The target is an H-NS histone family protein from Rhodobacterales.

Target sequence: MPNDLKKMSRAELEQLRKDVDKALSTLADRERMAALAAAEKAVKEYGFSLKELTGVAPARSKGKAKNPPKYRHPENPEITWTGRGRKPQWIKEAEDAGKDIDAFKI

Starting binder sequence: SRAARIIVRNARRIARNRPPYQAIPIVIALIVYVSVAEARAGPREARFYRRAKRELLRILRRLLRRYARERAHQ

Structure prediction before any mutation:
Amino acid sequence: MPNDLKKMSRAELEQLRKDVDKALSTLADRERMAALAAAEKAVKEYGFSLKELTGVAPARSKGKAKNPPKYRHPENPEITWTGRGRKPQWIKEAEDAGKDIDAFKI
Amino acid sequence: SRAARIIVRNARRIARNRPPYQAIPIVIALIVYVSVAEARAGPREARFYRRAKRELLRILRRLLRRYARERAHQ
């Protein structure tokens, strides 16, 4: 018998409803974030990221549209940079030392 | 949207080029992503994610049938 509910004021019932709605909303958001984290973990196990598979970041491999490398690290020829996007640390360090990065051009 | 098309294209490539035991978890992860994106999208964009989800589910069904067949031989 819900006598306790019948004794609550309208303001108390409205606040209870708001509190319940907020708790349900917070739970749904938490479940969504957990699902996205699980999805990220699953693709990472096989060498992918959600960002690359959804188009937020460029695909790691393949695309014909990749720019060729423009600069090569002077001490490690496997390290290159296209000249676009964020500067690699080795480029920033060379610039901070006063070096002309055109000397690294391929 | 463009994201929805990229997702389906990548799912098809993965289903084609990877064994089912790898492709199935990846496609499931993409279905999860698309379901969350649909829930947060406005009405116009939600329909693109819903269509992508249908295609991803079709891909998953084919992978599961292929995986079950492969397990029956082993």
């Amino acid at each position: 018998m819900p006598n306790d509910l019948k004794k609550m004021s309208r303001a108390e019932l409205e606040q209870l409803r708001k509190d319940v709605d907020k708790a349900l909303s917070t739970l749904a958001d938490r479940e969504r974030m957990a699902a996205l984290a699980a999805a990220e973990k699953a693709v990472k196990e096989y060498g992918f990221s959600l960002k690359e598979l959804t188009g937020v970041a460029p695909a790691r491999s393949k695309g014909k549209a990749k720019n060729p490398p423009k600069y090569r690290h002077p001490e490690n020829p496997e390290i290159t940079w296209t000249g676009r996007g964020r500067k690699p640390q080795w480029i920033k360090e060379a610039e901070d030392a006063g070096k002309d990065i055109d000397a690294f051009k391929i | 949207s463009r994201a929805a098309r990229i997702i389906v294209r990548n799912a098809r490539r993965i289903a084609r080029n990877r064994p089912p035991y790898q492709a199935i978890p990846i496609v499931i992860a993409l279905i999860v992503y698309v379901s969350v994106a649909e829930a947060r999208a406005g009405p116009r964009e939600a329909r693109f994610y819903r269509r992508a989800k249908r295609e991803l589910l079709r891909i998953l069904r084919r992978l599961l049938r292929r995986y079950a067949r492969e397990r029956a031989h082993q």

Every structure and binding outcome here is a computed prediction, not a measurement.

## Step 1: I7→N/N10→S

Does I7→N/N10→S push the binder's affinity up or down from the reference, meaning the best design so far, here the starting one?

Prediction: Down. In the reference's first helix, I7 rests against target T54, while N10 lies against target L53 and hydrogen-bonds to its backbone. The variant cannot be placed reliably on the target. Serine may be too short for that bond, and asparagine offers less nonpolar surface than isoleucine, but the two effects cannot be separated.

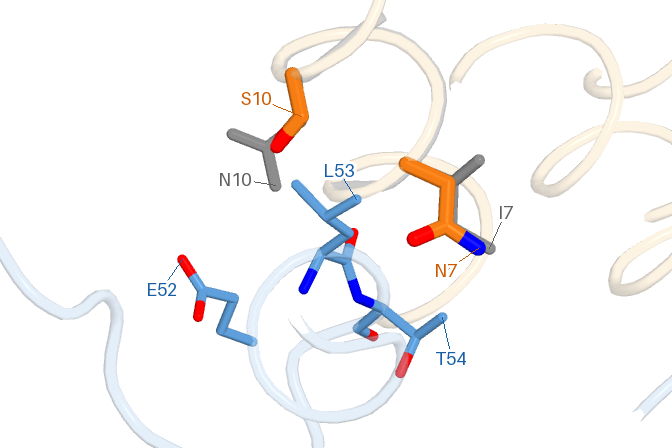
Binder N10→S and I7→N overlaid on the reference pose, with old side chains gray, new ones orange, and target E52, L53 and T54 blue. In every panel, a dashed line is a polar contact in that particular model; some don't hold up in repeat predictions, and the text doesn't count them.

## Step 2: L30→V/V36→E

Which bin suits L30→V/V36→E: stronger binder, weaker binder, or no change?

Prediction: Weaker binder. On the binder's second helix, L30 meets target L53, and V36 meets target R32 and L36. No dependable binding arrangement emerges for the variant. Glutamate could in principle pair with the arginine, but it would also put a charge beside a leucine, while the shorter valine may leave a gap.

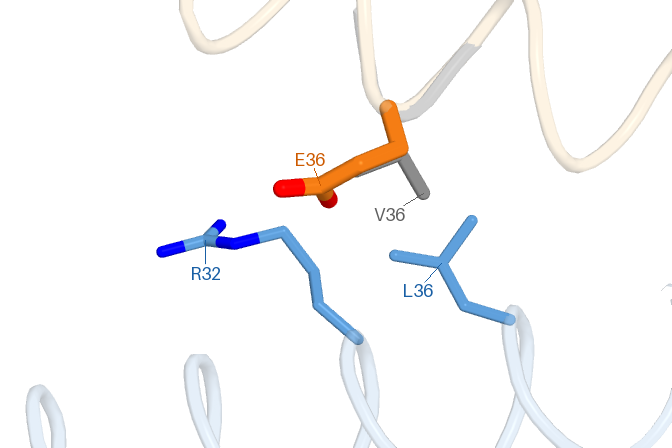
Binder V36→E overlaid on the reference pose, beside target R32 and L36.

## Step 3: Q22→R/Y33→T

Assuming the Q22→R/Y33→T variant were built, would it beat the reference at binding?

Prediction: Probably not; it would fall short. Binder Q22 leans on target Y46, and binder Y33 spans target L36 and T54. The variant's placement is uncertain, so its contacts are unknown. Threonine probably cannot cover the surface that an aromatic ring does, though the arginine may share the blame.

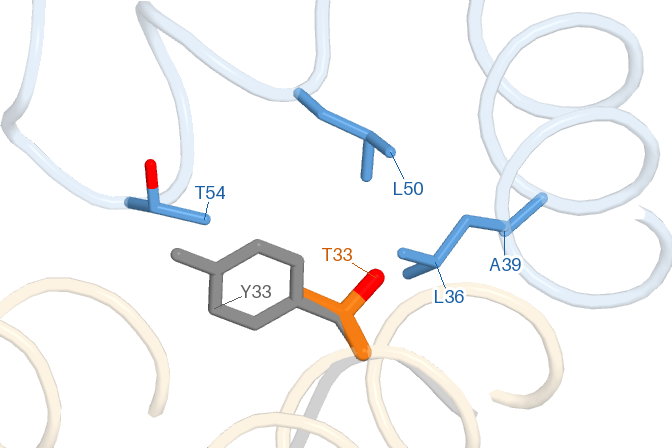
Binder Y33→T overlaid on the reference pose, with target L36, A39, L50 and T54.

## Step 4: R18→H/P25→A

Does R18→H/P25→A make this a weaker binder of the target?

Prediction: Not weaker, just about equivalent. In the binder's loop, histidine lies against target F48 as arginine did. In the second helix, alanine only grazes target Y46, where proline made fuller contact. Neither original side chain seems essential, but with nothing gained, the starting design remains the reference.

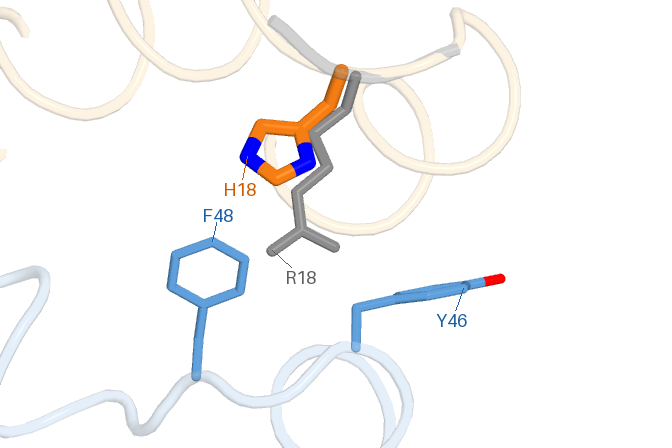
Binder R18→H beside target Y46 and F48.

## Step 5: I7→T/Q22→W

Would I7→T/Q22→W be a move backward for this binder?

Prediction: Yes, binding worsens. The substitutions replace the binder's I7, which touches target T54, and Q22, which touches target Y46, and the model finds no convincing fit afterward. Tryptophan may be too bulky beside the target's tyrosine, although this pair alone cannot show which substitution is costly.

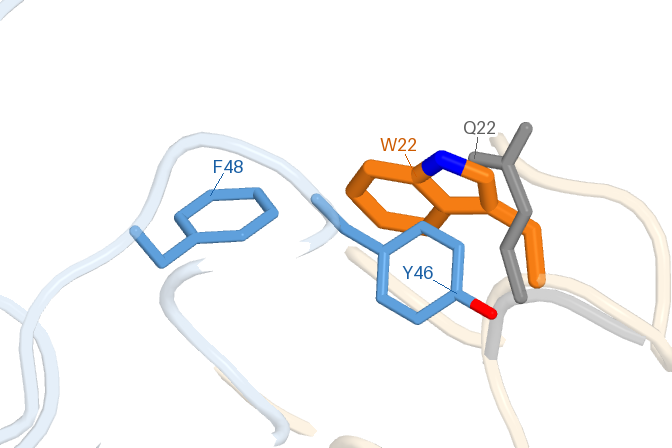
Binder Q22→W overlaid on the reference pose, near target Y46 and F48.

## Step 6: A3→P/R40→M

Does A3→P/R40→M send affinity up or down?

Prediction: Up, by a large margin. Near the start of the binder's first helix, A3 hardly reaches target T54, whereas proline settles against target V56. In the second helix, R40 forms a salt bridge with target D29 but sits close to the positive target R32. Methionine gives up the bridge and rests against that arginine instead.

Relief of repulsion and added nonpolar contact are both plausible causes, and proline is usually easiest to accommodate in a helix's first turn. Both substitutions enter the new reference.

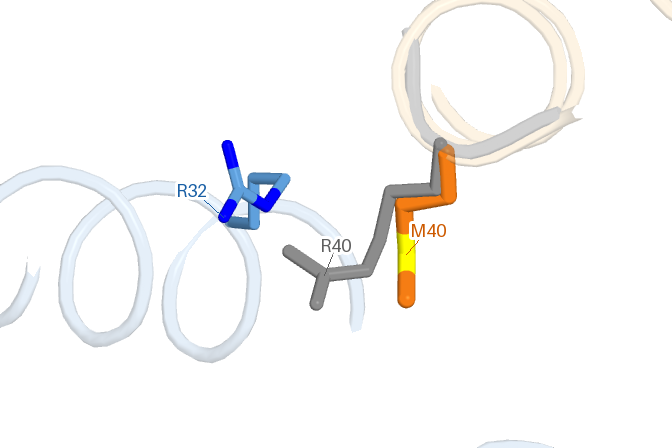
Binder R40→M beside target R32, with the old binder overlaid on the new pose.

## Step 7: L30→F/V36→L

Where does L30→F/V36→L belong: stronger binder, weaker binder, or no change?

Prediction: A much weaker binder. The reference fits L30 against target L53 and V36 against target R32 and L36, while the variant has no trustworthy placement. Both replacements stay hydrophobic but grow larger, which suggests that shape matters at one or both sites and that greasiness alone is not enough.

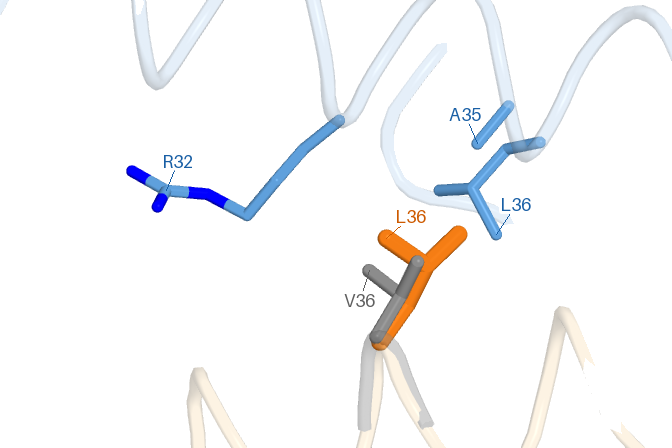
Binder V36→L overlaid on the reference pose, with target R32, A35 and L36.

## Step 8: P25→K/L30→M/Y33→L/V36→W

If P25→K/L30→M/Y33→L/V36→W were built, would it outbind the reference?

Prediction: Probably not; it would fall far short. These residues line the binder's second helix, where they meet target Y46, L53, L36, T54 and R32. With all of them replaced, the model cannot settle on a complex. Losing the ring at position 33 while adding a large one at 36 may spoil the match between the surfaces, but no single cause can be assigned.

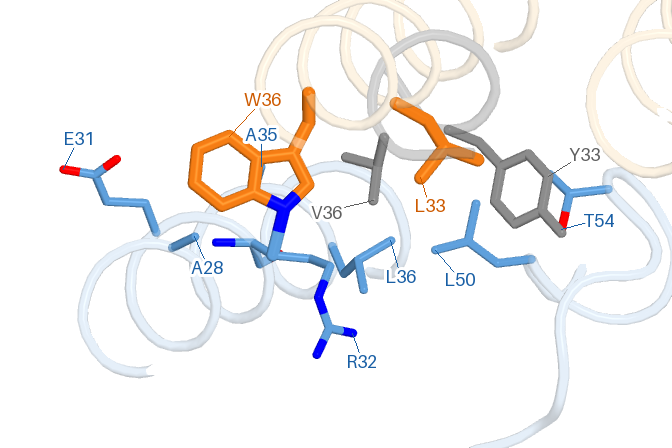
Binder V36→W and Y33→L with target A28, E31, R32, A35, L36, L50 and T54.

## Step 9: I7→T/Y33→W

Might you tell me whether I7→T/Y33→W weakens binding?

Prediction: Not weaker; stronger, in fact. Tryptophan at binder position 33 keeps tyrosine's contacts with target L36 and T54 and also reaches target L50 and V56. Threonine at position 7 only brushes target L53 and T54, loosening the contact isoleucine made with T54.

The broader ring on a largely hydrophobic patch is the likelier source of the gain, though it is not tested alone. The presence of I7→T here also shifts suspicion in step 5 toward Q22→W. Both T7 and W33 are carried forward.

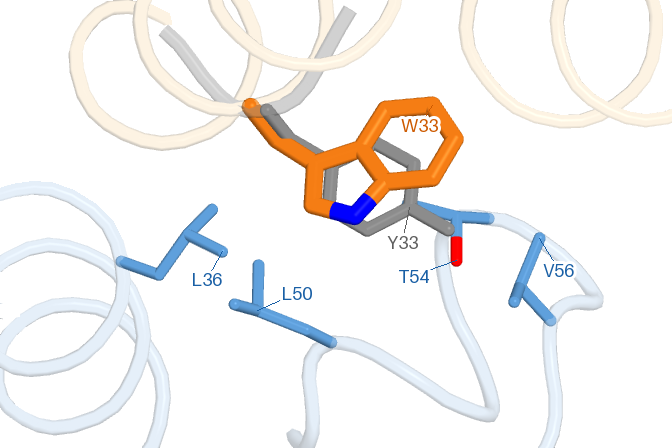
Binder Y33→W among target L36, L50, T54 and V56.

## Step 10: N10→F/Q22→V

Would N10→F/Q22→V set this binder back?

Prediction: Yes, binding worsens sharply. In the current reference, binder N10 hydrogen-bonds to the backbone of target E52 and L53, and binder Q22 still touches target Y46. The variant's position on the target is unresolved. Phenylalanine's side chain cannot make those bonds, a likely cost, although valine may contribute too.

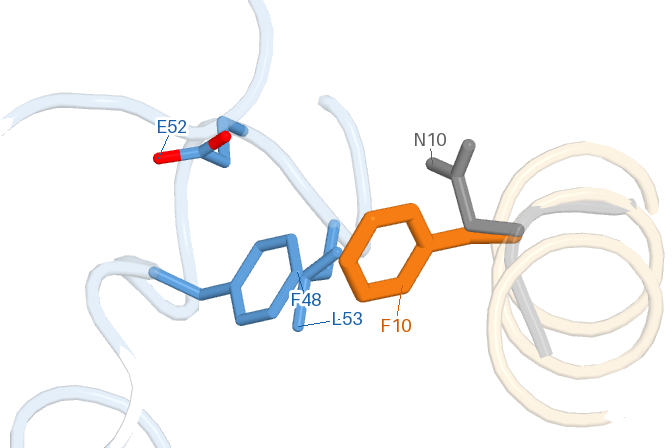
Binder N10→F overlaid on the reference pose, near target F48, E52 and L53.

## Step 11: W33→Y/A39→R

In your opinion, does W33→Y/A39→R move affinity up or down?

Prediction: Far down. The binder shifts on the target, and its restored tyrosine touches only target T54, losing tryptophan's contacts with L36, L50 and V56. At binder position 39, an alanine that skims target R32 becomes an arginine, bringing two positive charges together. Lost packing and repulsion could each contribute.

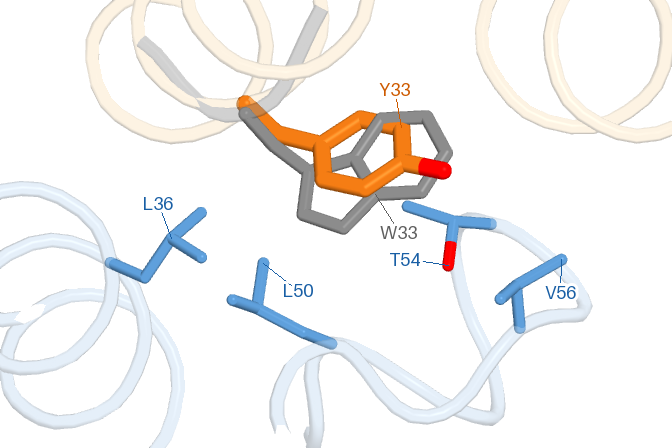
Binder W33→Y with target L36, L50, T54 and V56.

## Step 12: N10→L/I14→M

How would you sort N10→L/I14→M: stronger binder, weaker binder, or no change?

Prediction: A far weaker binder. The reference's N10 bonds to the backbone of target E52 and L53, and its I14 nestles against target F48 and L53. The variant adopts a different pose in which neither new residue keeps a consistent contact. This pair appears to hold the first helix in place; leucine resembles asparagine in size but lacks its hydrogen-bonding amide.

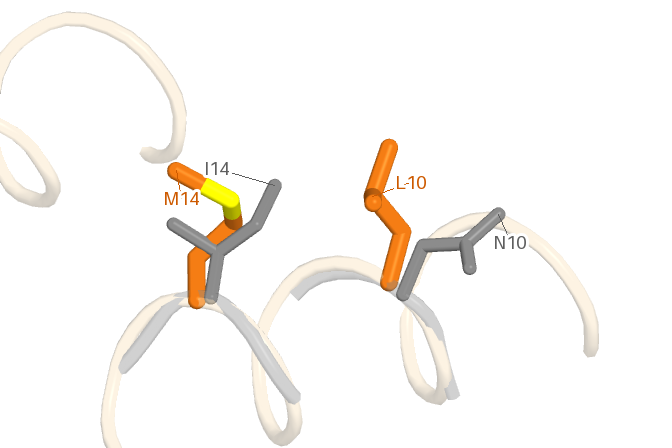
Binder N10→L and I14→M, with the old binder overlaid on the new pose and no target residue near enough to draw.

## Step 13: Q22→V/P25→W

Would a binder built with Q22→V/P25→W hold the target better than the reference?

Prediction: Probably not; it would bind less well. Both original residues lie against target Y46 near the start of the binder's second helix. Valine preserves that contact, but tryptophan, for all its size, scarcely meets the ring. Alanine at position 25 also makes little contact in step 4 without an overall penalty, so the contacts alone do not explain this decline.

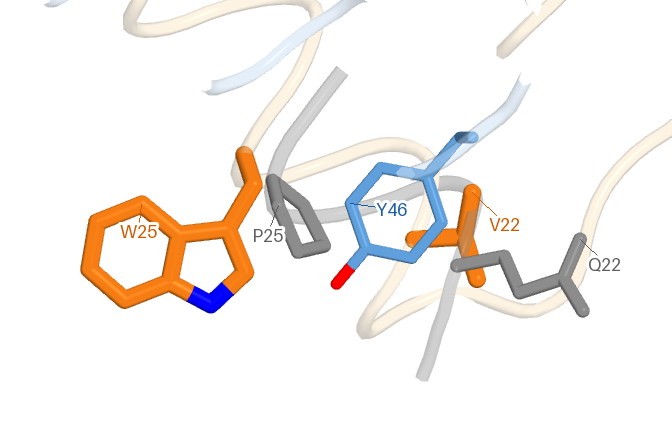
Binder Q22→V and P25→W beside target Y46.

## Step 14: P3→Y/I14→Y/Q22→M/M40→W

Does P3→Y/I14→Y/Q22→M/M40→W leave the design a weaker binder?

Prediction: Yes, a weaker binder. Each new residue keeps its predecessor's partners, while binder Y3 adds target G55 and binder M22 adds target F48. Binder W40 hydrogen-bonds to target D29 and spreads beyond R32 to target M33, L36, A59 and R60. Binder A39 also closes in on target R32.

Elsewhere, however, binder N10 loses its bond to the target E52 backbone, and binder R18 leaves target F48. The bulkier residues may disturb the existing fit; a wider footprint need not be a better one.

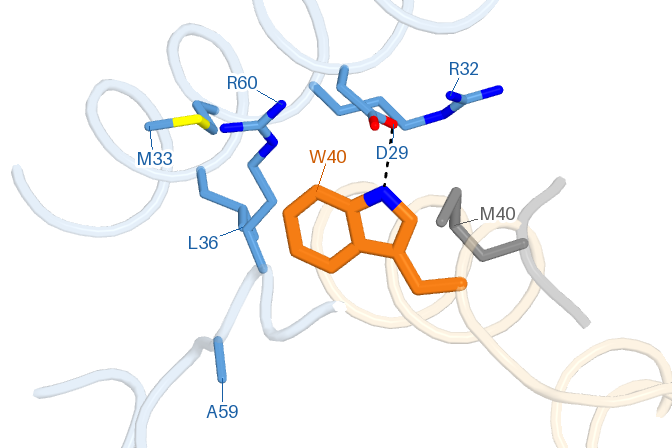
Binder M40→W with target D29, R32, M33, L36, A59 and R60.

## Step 15: R13→N/Q22→M

Would R13→N/Q22→M be a setback?

Prediction: No, more like standing still. Position 13 in the binder's first helix has no lasting target contact with either side chain. Methionine at 22 rests on target Y46 as glutamine does, suggesting that a flexible chain of similar length serves without the amide. The reference is unchanged.

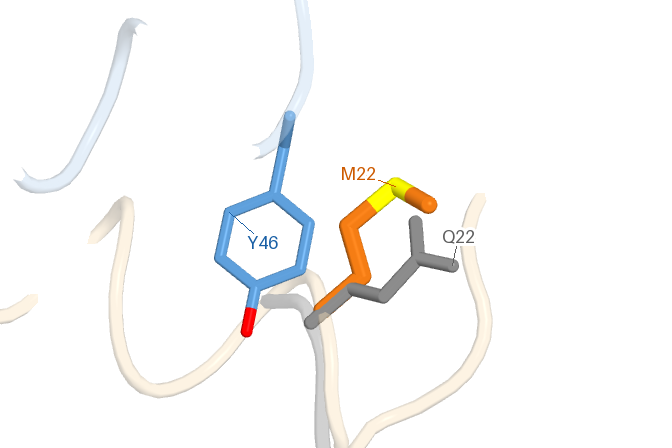
Binder Q22→M beside target Y46.

## Step 16: R13→M/I26→F/L30→I/A39→E

Which way does R13→M/I26→F/L30→I/A39→E push affinity, up or down?

Prediction: Steeply down. Binder I26 sits against target Y46 and F48, and binder L30 against target L53, whereas binder R13 and A39 make little or no contact. No reliable complex is found for the variant. Reshaping the two central hydrophobic residues is the likelier problem, and any attraction between glutamate and target R32 fails to compensate.

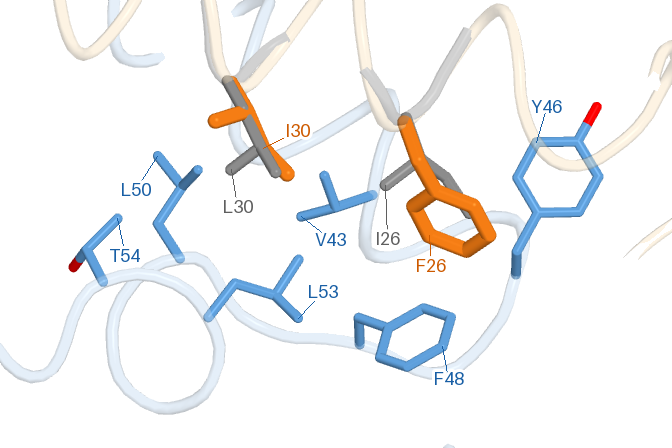
Binder I26→F and L30→I overlaid on the reference pose, with target V43, Y46, F48, L50, L53 and T54.

## Step 17: P3→V/Y21→E

Does P3→V/Y21→E count as a stronger binder, a weaker binder, or no change?

Prediction: Weaker binder. Valine keeps proline's contact with target V56 and adds target T54. Binder R2 gains a hydrogen bond to the target G55 backbone, and binder T7 now rests on target T54. Position 21, in the binder's second helix, only grazes target Y46 as either tyrosine or glutamate. These contacts do not account for the loss.

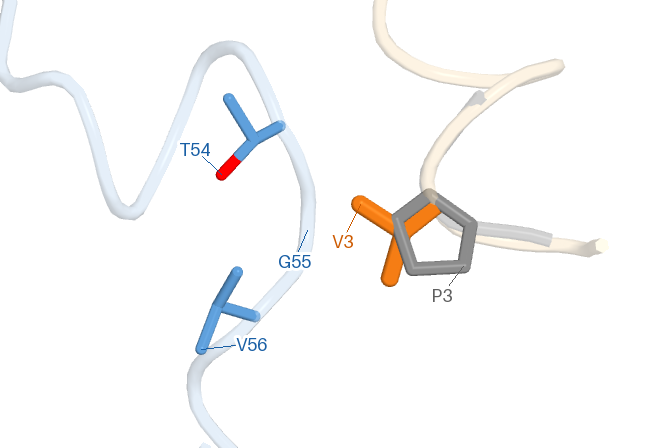
Binder P3→V with target T54, G55 and V56.

## Step 18: I6→Q/T7→F/N10→Y/P25→I

Supposing I6→Q/T7→F/N10→Y/P25→I were made, would it beat the reference?

Prediction: Probably not; it would trail far behind. In the reference, I6 covers target T54 and G55, T7 brushes target L53 and T54, N10 bonds to the target backbone, and P25 meets target Y46. The variant cannot be positioned with confidence. Losing N10 again accompanies a decline, though new rings crowding the first helix could also matter.

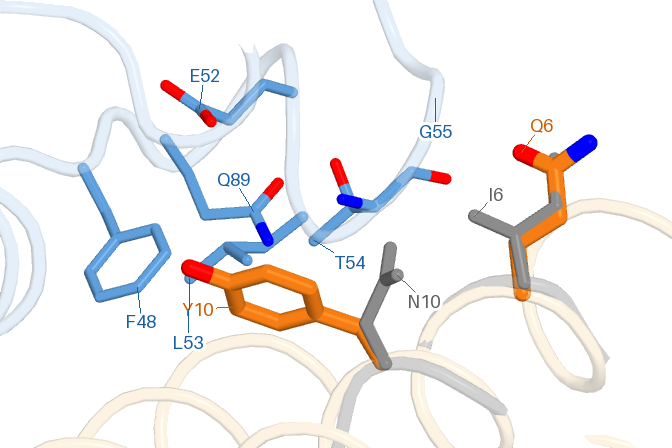
Binder N10→Y and I6→Q overlaid on the reference pose, with target F48, E52, L53, T54, G55 and Q89.

## Step 19: R5→E/I28→R/A37→S/A39→Q

Can you tell me whether R5→E/I28→R/A37→S/A39→Q makes binding weaker?

Prediction: Not weaker, but stronger. Binder A39 hardly reaches target R32, whereas glutamine lies against it and forms a hydrogen bond. Binder positions 5, 28 and 37 have no persistent target contact before or after, and binder I6 loses its contact with target G55.

A neutral amide can accept a bond from arginine without charge repulsion, making Q39 the most visible explanation, though the other substitutions may act indirectly. All four are kept.

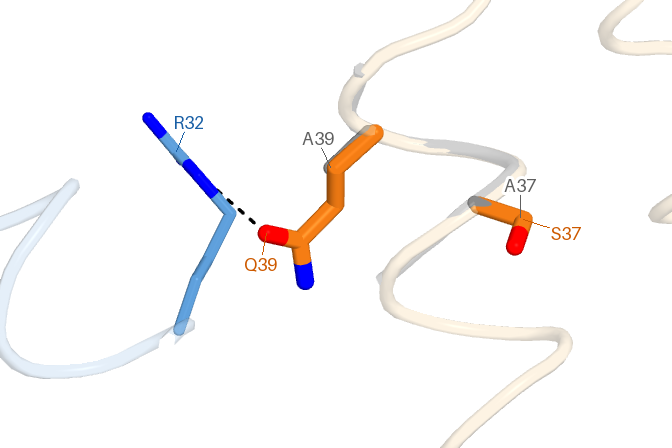
Binder A39→Q and A37→S with target R32.

## What this target wants from a binder

The design from step 19 is the best overall and is predicted to bind far better than the start, with a confidently modeled interface. It carries A3→P/R40→M, I7→T/Y33→W and R5→E/I28→R/A37→S/A39→Q.

Final binder sequence: SRPAEITVRNARRIARNRPPYQAIPIVRALIVWVSVSEQMAGPREARFYRRAKRELLRILRRLLRRYARERAHQ

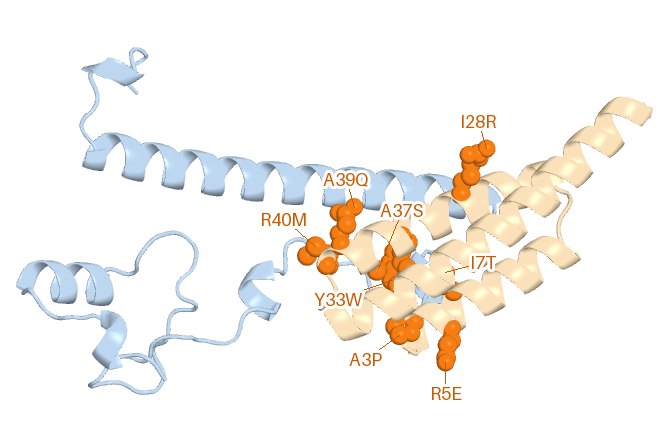
The whole final complex, with the target pale blue, the binder pale orange, and side chains that differ from the start as orange spheres.

The predictions favor a closely fitted hydrophobic face on the binder's second helix. Tryptophan at 33 spans target L36, L50, T54 and V56. Around it, modest aliphatic side chains suit the surface: I26 against target Y46 and F48, A29 and V32 against target A39, L30 against target L53, and V36 against target R32 and L36.

On the first helix, they favor asparagine at 10 to bond with the backbone of target E52 and L53, supported by nonpolar P3, I6 and I14. Near target R32, they favor uncharged side chains able to lie along the arginine, namely glutamine at 39 and methionine at 40. Binder positions 18, 22 and 25 appear more forgiving, accepting histidine, methionine and alanine respectively.

Because substitutions always come in groups here, each preference is an inference. Within that limit, the predictions favor avoiding positive charge beside target R32, replacement of binder N10, a smaller side chain at 33, reshaping at 26, 30 or 36, and bulk added merely to touch more of the target.